The target is the flagellar protein FliS from Bacillus sp. FJAT-27225.

Target sequence: MDIETLEELLLGNTGLLISLRMGDGVQQVKVSQIIEVIDHLSEEWAESESIPKKAANLFVDLYAAAYSTLGLYSEEEMIRIEDAVDKIMDSVRKCWSDKTV

Starting antibody Fv, numbered sequentially along each chain: VH: QVQLQQSGPGLVKPSQTLSLTCGISGDSITNDDYSWNWLRQSPSRGLEWLGRTAYLGQWINDYAVSMKSRITINPDTSRNQFSLQLNSVTPEDTAVYYCARFHLESGPGSILAFAVWGRGTLVTVSS VL: QSVLTQPPSASGTPGQRVTISCSGSSSNIRLNPVNWYQQVPGKPPKLLIYYDNERPSGVSDRFSGSKSGTSASLAISGLQSEDEADYYCEARDRSIKEFVFGGGTKLTVL

The two are predicted to dock like this:
């Protein structure tokens, strides 16, 4: 579970952000895999004062990229997509939390 | 103003490869706001989406399930065009073929539909 | 067989209101917006309605769209002779990952 795995899960041919841009929504299995990788990376970085630049590059636009696709979906599906992205962002925020407990 | 210019032969023999090209003016094929699509229309099958290509940090190709074994869509960035190859054609592939652009994200002035079409190319598959 | 089902024909007289239905499923119309296209003979389809009920610039407000559940409808009010054309609905289908179209409705103005 590393940053290259996260990049593939987000931006690969079947990645979350690609699937959203193509009008194919979110897959809950993919969401769970992304959260698991991010949570693992957050634990790996817990003792560090920084995160890798590649991780920051993936995270900085994640929410905006997902949000820009919502017009491809009906209102019911938009809500499901927003909920999935919010859960992912909860895990992203852990990566720079100054919590050691 | 974005325009799509189609070219290619109008007659193809059975078992051969159908090849068409769609040139883009007024936009770039690498513009990541859009996908570049091939469709066809026949009396027996109506309008059918065949597939698309899009540049989303890498080239993404997406094909209709019924076409996957025979179809290739290739972008050509140097000529700002994209092609359709359909292998092993039969008379059932006789149709008017269209290229079209589809906007992939929301934004001011975005239209999330097939808003820009080529003029169409009638391709007849006959011996 | 079209994934989306439309009546093969519709008709009306000038000034009337006509509706064209489009029936789909939980894998297409329920999850993704419906677009509508008008096609006159010899020309490519022209976008008429997108995102269920939005009109692009230059499309008359006589055209309107709506959606309920797995069905969509195109309405044409104040019918005119130039409205005689074929009409198609379209949506993304999530199950097969394709754009799917209705079989088309030939509108005749009597």

All structures and binding effects described here are model predictions, and none is an experimental finding.

The first round makes the swap S106T in heavy-chain CDR-H3. The serine forms a backbone-to-backbone hydrogen bond with target S68 and also bonds to the backbone of target G71. In a word, the predicted effect is neutral, and the starting antibody remains the working design. Threonine keeps these bonds and adds another to the S68 backbone. Both residues carry a hydroxyl on a short side chain, which probably makes them interchangeable against this helix.

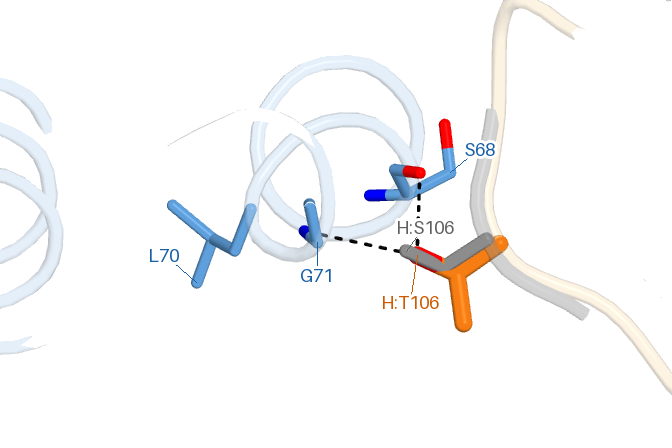
Heavy-chain S106T beside target S68, L70 and G71, with the old side chain in gray, the new one in orange and target residues in blue. Dashes in these pictures mark polar contacts in a single prediction; the text counts only contacts that most of the models share.

The next round tries L31N in light-chain CDR-L1, where leucine packs against target E77 and pairs its backbone with that of target S74. The model flags a possible loss of affinity, and the swap is dropped. Asparagine preserves the backbone pairing but leaves E77, while light-chain N32 and R94 lose bonds to the backbones of target L72 and D24, respectively. A shorter, polar side chain may support the surrounding loops less well.

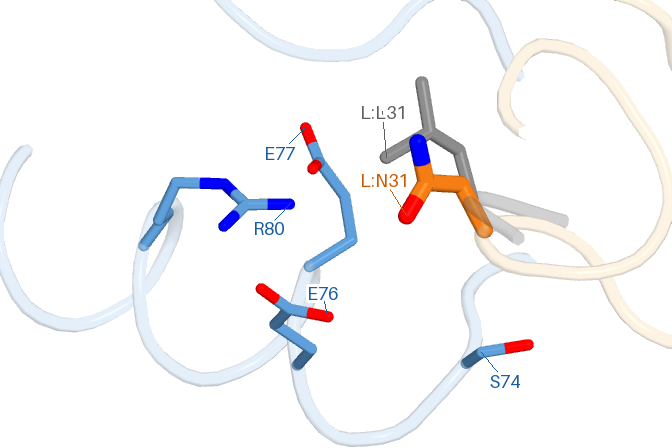
Light-chain L31N with target S74, E76, E77 and R80.

One position earlier, light-chain R30K replaces an arginine that forms a salt bridge with target E76 and bonds through its backbone to target S74. The predicted verdict on binding is neutral, so arginine stays. Lysine only grazes either partner, and light-chain N32 also loses its bond to S74. The salt bridge appears to contribute little, although the retained positive charge may still attract E76 from a distance.

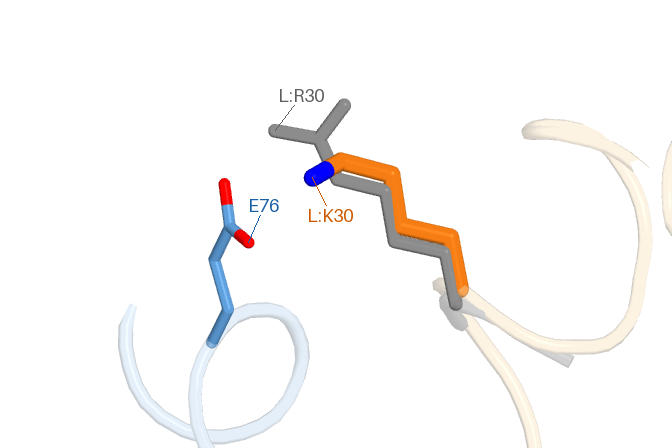
Light-chain R30K with target E76.

Heavy-chain F102H alters a CDR-H3 phenylalanine that makes only glancing contact with target L72. Given this swap, the antibody is expected to bind less well, and it is not kept. Histidine finds no stable partner on the target, and light-chain N32 loses its bonds to target G23, L72 and S74. The phenyl ring may help hold the neighboring loops in place, a role that the smaller, more polar imidazole would fill poorly.

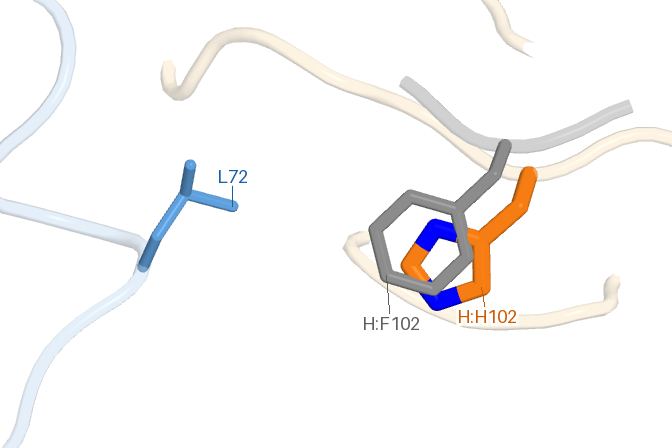
Heavy-chain F102H with target L72.

Heavy-chain S106H returns to the serine that bonds to the backbones of target S68 and G71. The one-word summary of predicted binding is worse, and serine is retained. Histidine keeps the backbone pairing with S68 but rests against G71 without bonding to it, and nearby contacts shift, with heavy-chain E105 coming away from S68. Since threonine is tolerated, the position seems to suit a small hydroxyl-bearing residue that can approach the target's main chain closely.

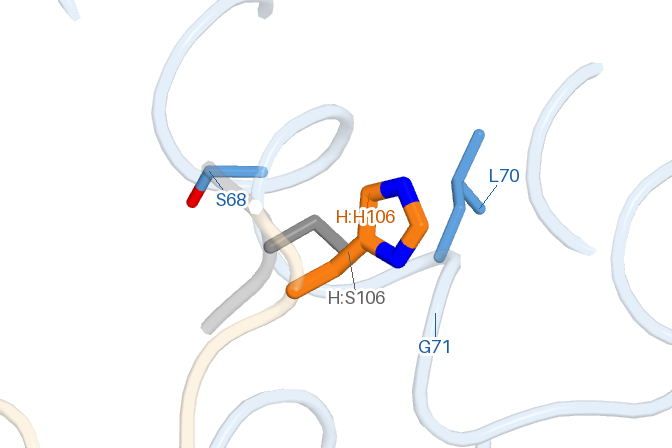
Heavy-chain S106H with target S68, L70 and G71.

Further along CDR-H3, heavy-chain L112Q replaces a leucine lying against target G71 and L72. The prediction signals a possible gain in affinity, and the variant becomes the working design. Glutamine packs on the same residues. Around target S74, light-chain L31 gains a hydrogen bond while light-chain N32 and K67 lose theirs. These contacts do not clearly explain the gain, though an amide may be more comfortable than leucine beside the exposed backbone of a glycine.

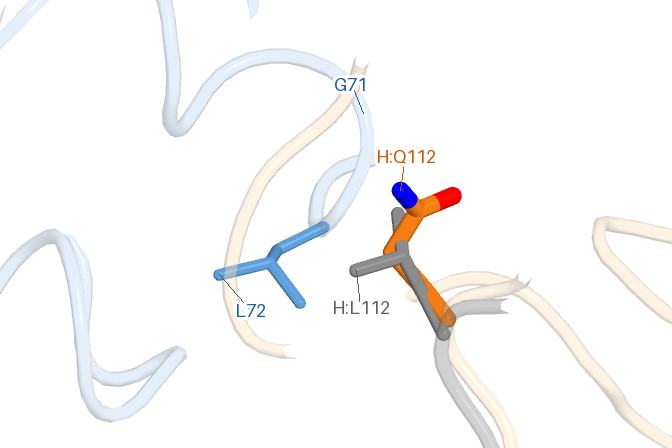
Heavy-chain L112Q with target G71 and L72.

The following round moves to CDR-H2 with heavy-chain R52N. The arginine both packs against target M22 and hydrogen-bonds to its backbone. Here the computed verdict is strongly unfavorable, and the swap is rejected. The model cannot place the variant on the target with confidence, so its contacts are unknown. Asparagine is plausibly too short to reproduce the way arginine lays its aliphatic stem along the methionine while reaching the backbone with its tip.

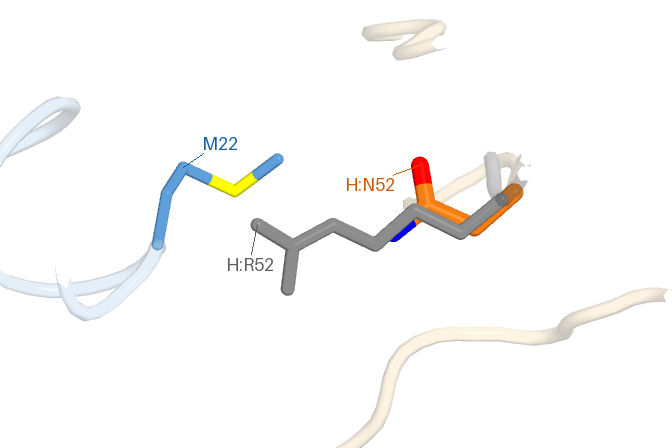
Heavy-chain R52N with target M22, the variant superimposed on the earlier design's pose.

Heavy-chain S106T is then tried alongside Q112, in a design whose serine bonds to the backbones of target S68 and G71. With threonine, the antibody is predicted to bind much as before, and the working design is unchanged. The hydrogen bonds persist and threonine adds packing against G71. Its extra methyl group apparently fits without offering any useful advantage.

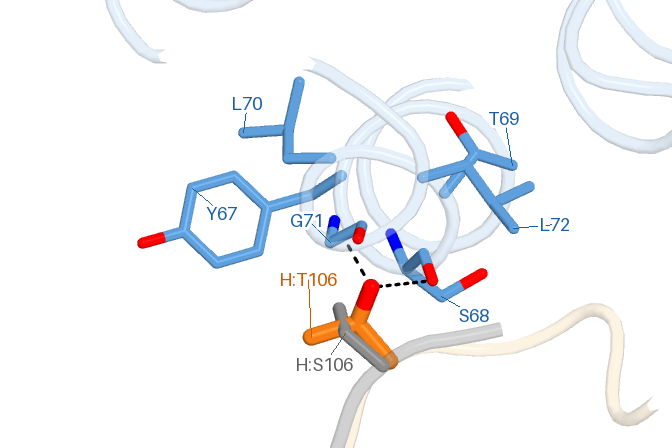
Heavy-chain S106T with the target segment from Y67 to L72.

The adjacent swap, heavy-chain E105R, reverses a charge in CDR-H3. The glutamate forms a salt bridge with target R21 in the starting complex, but in the working design it only packs against target S68. Put in a word, predicted binding is better, and R105 is carried forward. Arginine keeps the S68 packing, and heavy-chain L104 gains a backbone hydrogen bond to R21. The new side chain also brings a positive charge close to R21, which would ordinarily be a penalty. An adjustment of the loop may outweigh that repulsion, particularly as there is no longer a salt bridge to sacrifice.

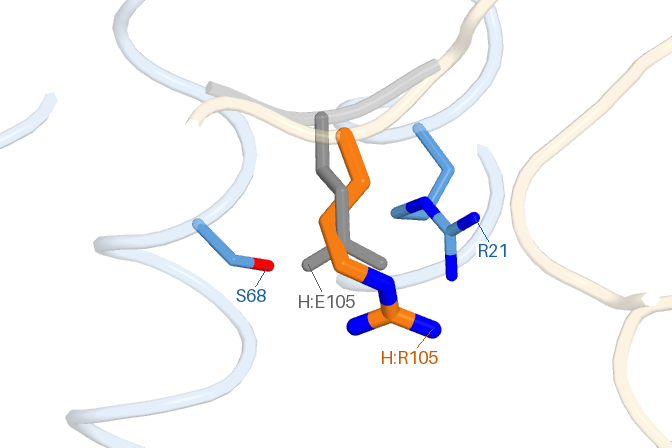
Heavy-chain E105R with target R21 and S68.

With R105 next door, heavy-chain S106T is tested again, the serine still bonded to the backbones of target S68 and G71. The model indicates that affinity is probably unchanged, and serine stays. Threonine trades the G71 bond for packing on G71 and L72, and heavy-chain Q112 picks up a bond to the G71 backbone. Farther away, heavy-chain I60 loses contact with target N13 and I18. The gains and losses may simply cancel.

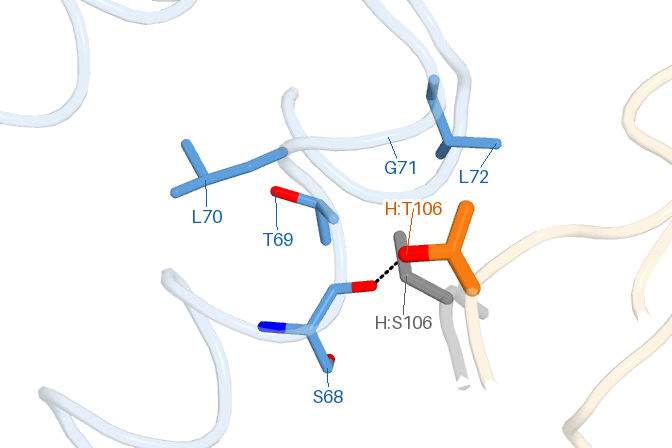
Heavy-chain S106T with the target segment from S68 to L72.

Heavy-chain L56V shortens a CDR-H2 leucine that packs against I18 and R21 on a target helix. The predicted binding verdict is markedly unfavorable, and leucine is kept. Valine touches R21 and M22 but no longer reaches I18, and heavy-chain L104 and R105 lose their contacts with target R21 and S68, respectively. Hydrophobicity alone is thus insufficient: leucine's length and shape probably allow it to cover I18 in a way that the shorter, beta-branched valine cannot.

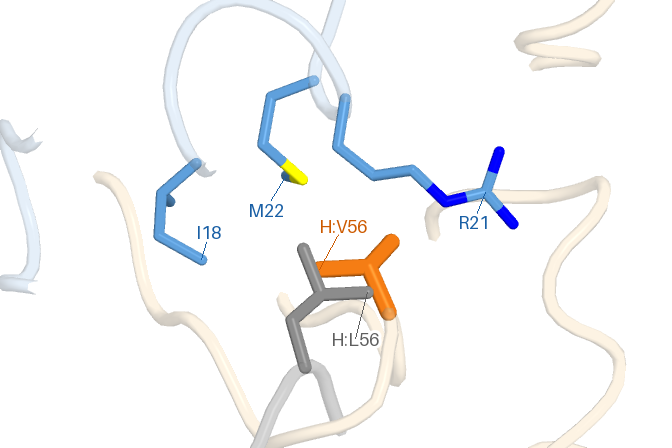
Heavy-chain L56V with target I18, R21 and M22.

In CDR-L1, light-chain N32D changes an asparagine that hydrogen-bonds to the backbone of target L72. With aspartate there, the antibody is expected to bind far more weakly, and the swap is discarded. The L72 bond disappears, and D32 bonds through its backbone to target S74 while light-chain R30 loses its own bond to that residue. Asparagine can donate a hydrogen bond to a backbone carbonyl, whereas charged aspartate cannot. A negative charge is also likely to be unwelcome on a surface that includes target D24 and E77.

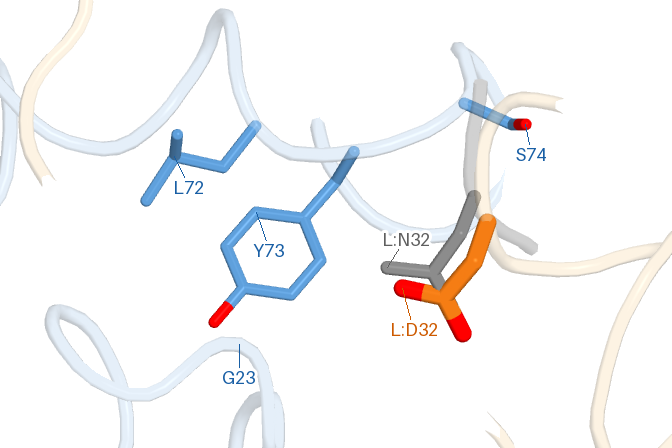
Light-chain N32D with target G23, L72, Y73 and S74.

Light-chain R94L removes a CDR-L3 arginine that forms a salt bridge with target E77, packs on target D24 and bonds to the D24 backbone. Summed up in a word, the prediction is worse, so arginine remains. Leucine packs against D24, G25 and E77 but supplies neither polar interaction, and light-chain R30 and L31 each lose a bond to target S74. New heavy-chain packing around target M22 does not compensate. This acidic patch appears to favor a positive hydrogen-bond donor over nonpolar contact.

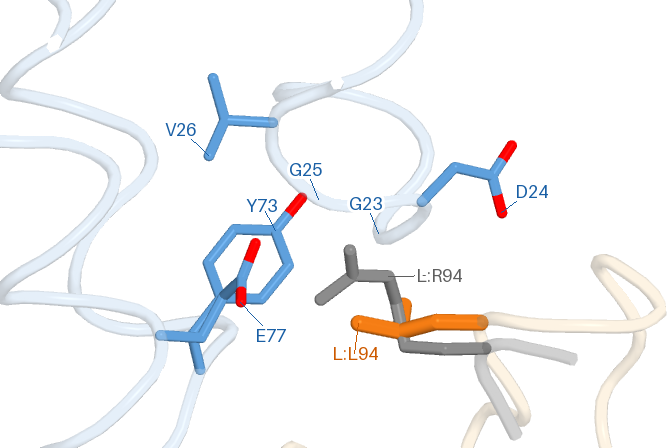
Light-chain R94L with target G23, D24, G25, V26, Y73 and E77.

Light-chain L31M revisits the leucine that packs on target E77 and bonds through its backbone to target S74. The computed result points to no real change in affinity, and the swap is not adopted. Methionine retains the S74 bonds but gives up the E77 packing. Because asparagine loses that same packing and fares worse, the contact alone is unlikely to account for the earlier loss. A sizeable nonpolar side chain, perhaps supporting the loop, fits both results better.

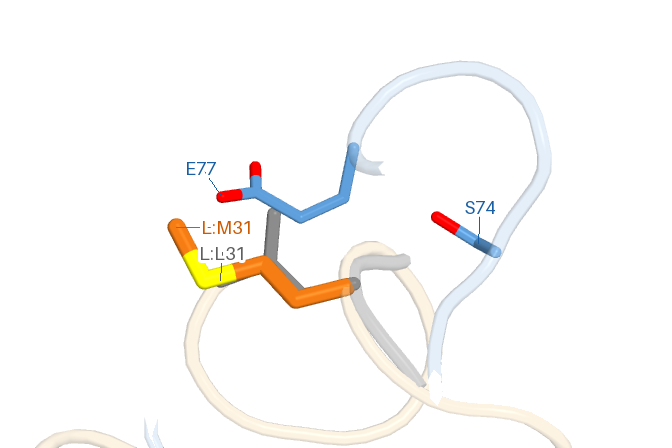
Light-chain L31M with target S74 and E77.

Heavy-chain H103R replaces a CDR-H3 histidine that just brushes target L72. The predicted verdict is favorable, and the variant becomes the working design. Arginine is equally peripheral, but heavy-chain F102 now packs on target L72, L56 extends to target M22, and R105 shifts from target S68 to R21. Heavy-chain L104 loses its bond to R21, and light-chain R92 its bond to the M22 backbone. The benefit is probably indirect, arising from a resettled loop or from added positive charge near an acidic target.

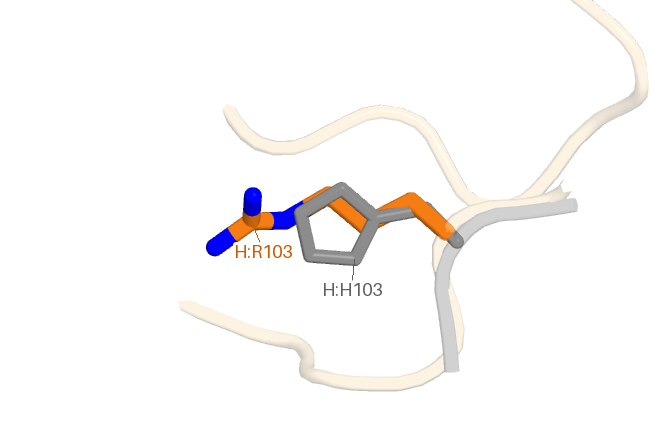
Heavy-chain H103R, with no target residue near enough to be drawn.

The best design overall combines heavy-chain H103R, E105R and L112Q, all in CDR-H3, with the original light chain. It is predicted to bind far better than the starting antibody, and its interface is modelled with confidence.

Final sequence: VH: QVQLQQSGPGLVKPSQTLSLTCGISGDSITNDDYSWNWLRQSPSRGLEWLGRTAYLGQWINDYAVSMKSRITINPDTSRNQFSLQLNSVTPEDTAVYYCARFRLRSGPGSIQAFAVWGRGTLVTVSS VL: QSVLTQPPSASGTPGQRVTISCSGSSSNIRLNPVNWYQQVPGKPPKLLIYYDNERPSGVSDRFSGSKSGTSASLAISGLQSEDEADYYCEARDRSIKEFVFGGGTKLTVL

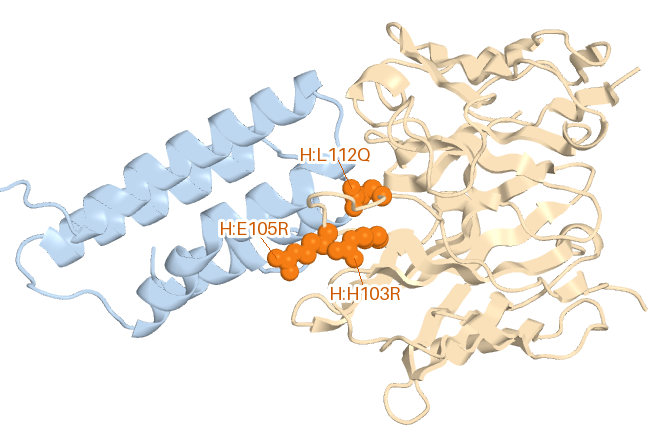
The complete final complex, with the target in pale blue, the antibody in pale orange and side chains that differ from the start as orange spheres.

Against FliS, the predictions favor long side chains at the helix bearing I18, R21 and M22: arginine at heavy-chain 52 to pack on M22 and reach its backbone, and leucine at heavy-chain 56 to cover I18. Along target S68 to L72, they favor serine or threonine at heavy-chain 106, phenylalanine at 102 and glutamine at 112. Arginine is preferred at heavy-chain 103 and 105, although direct contacts explain neither preference well.

On the light chain, the predictions favor arginine at 94 to engage target D24 and E77, the neutral amide of asparagine at 32, and leucine or methionine at 31, whose backbone pairs with target S74. Either arginine or lysine serves at light-chain 30. The changes most clearly to be avoided are shortening heavy-chain 52 or 56 and placing a negative charge at light-chain 32, while histidine at heavy-chain 102 or 106, asparagine at light-chain 31 and leucine at light-chain 94 carry smaller predicted costs.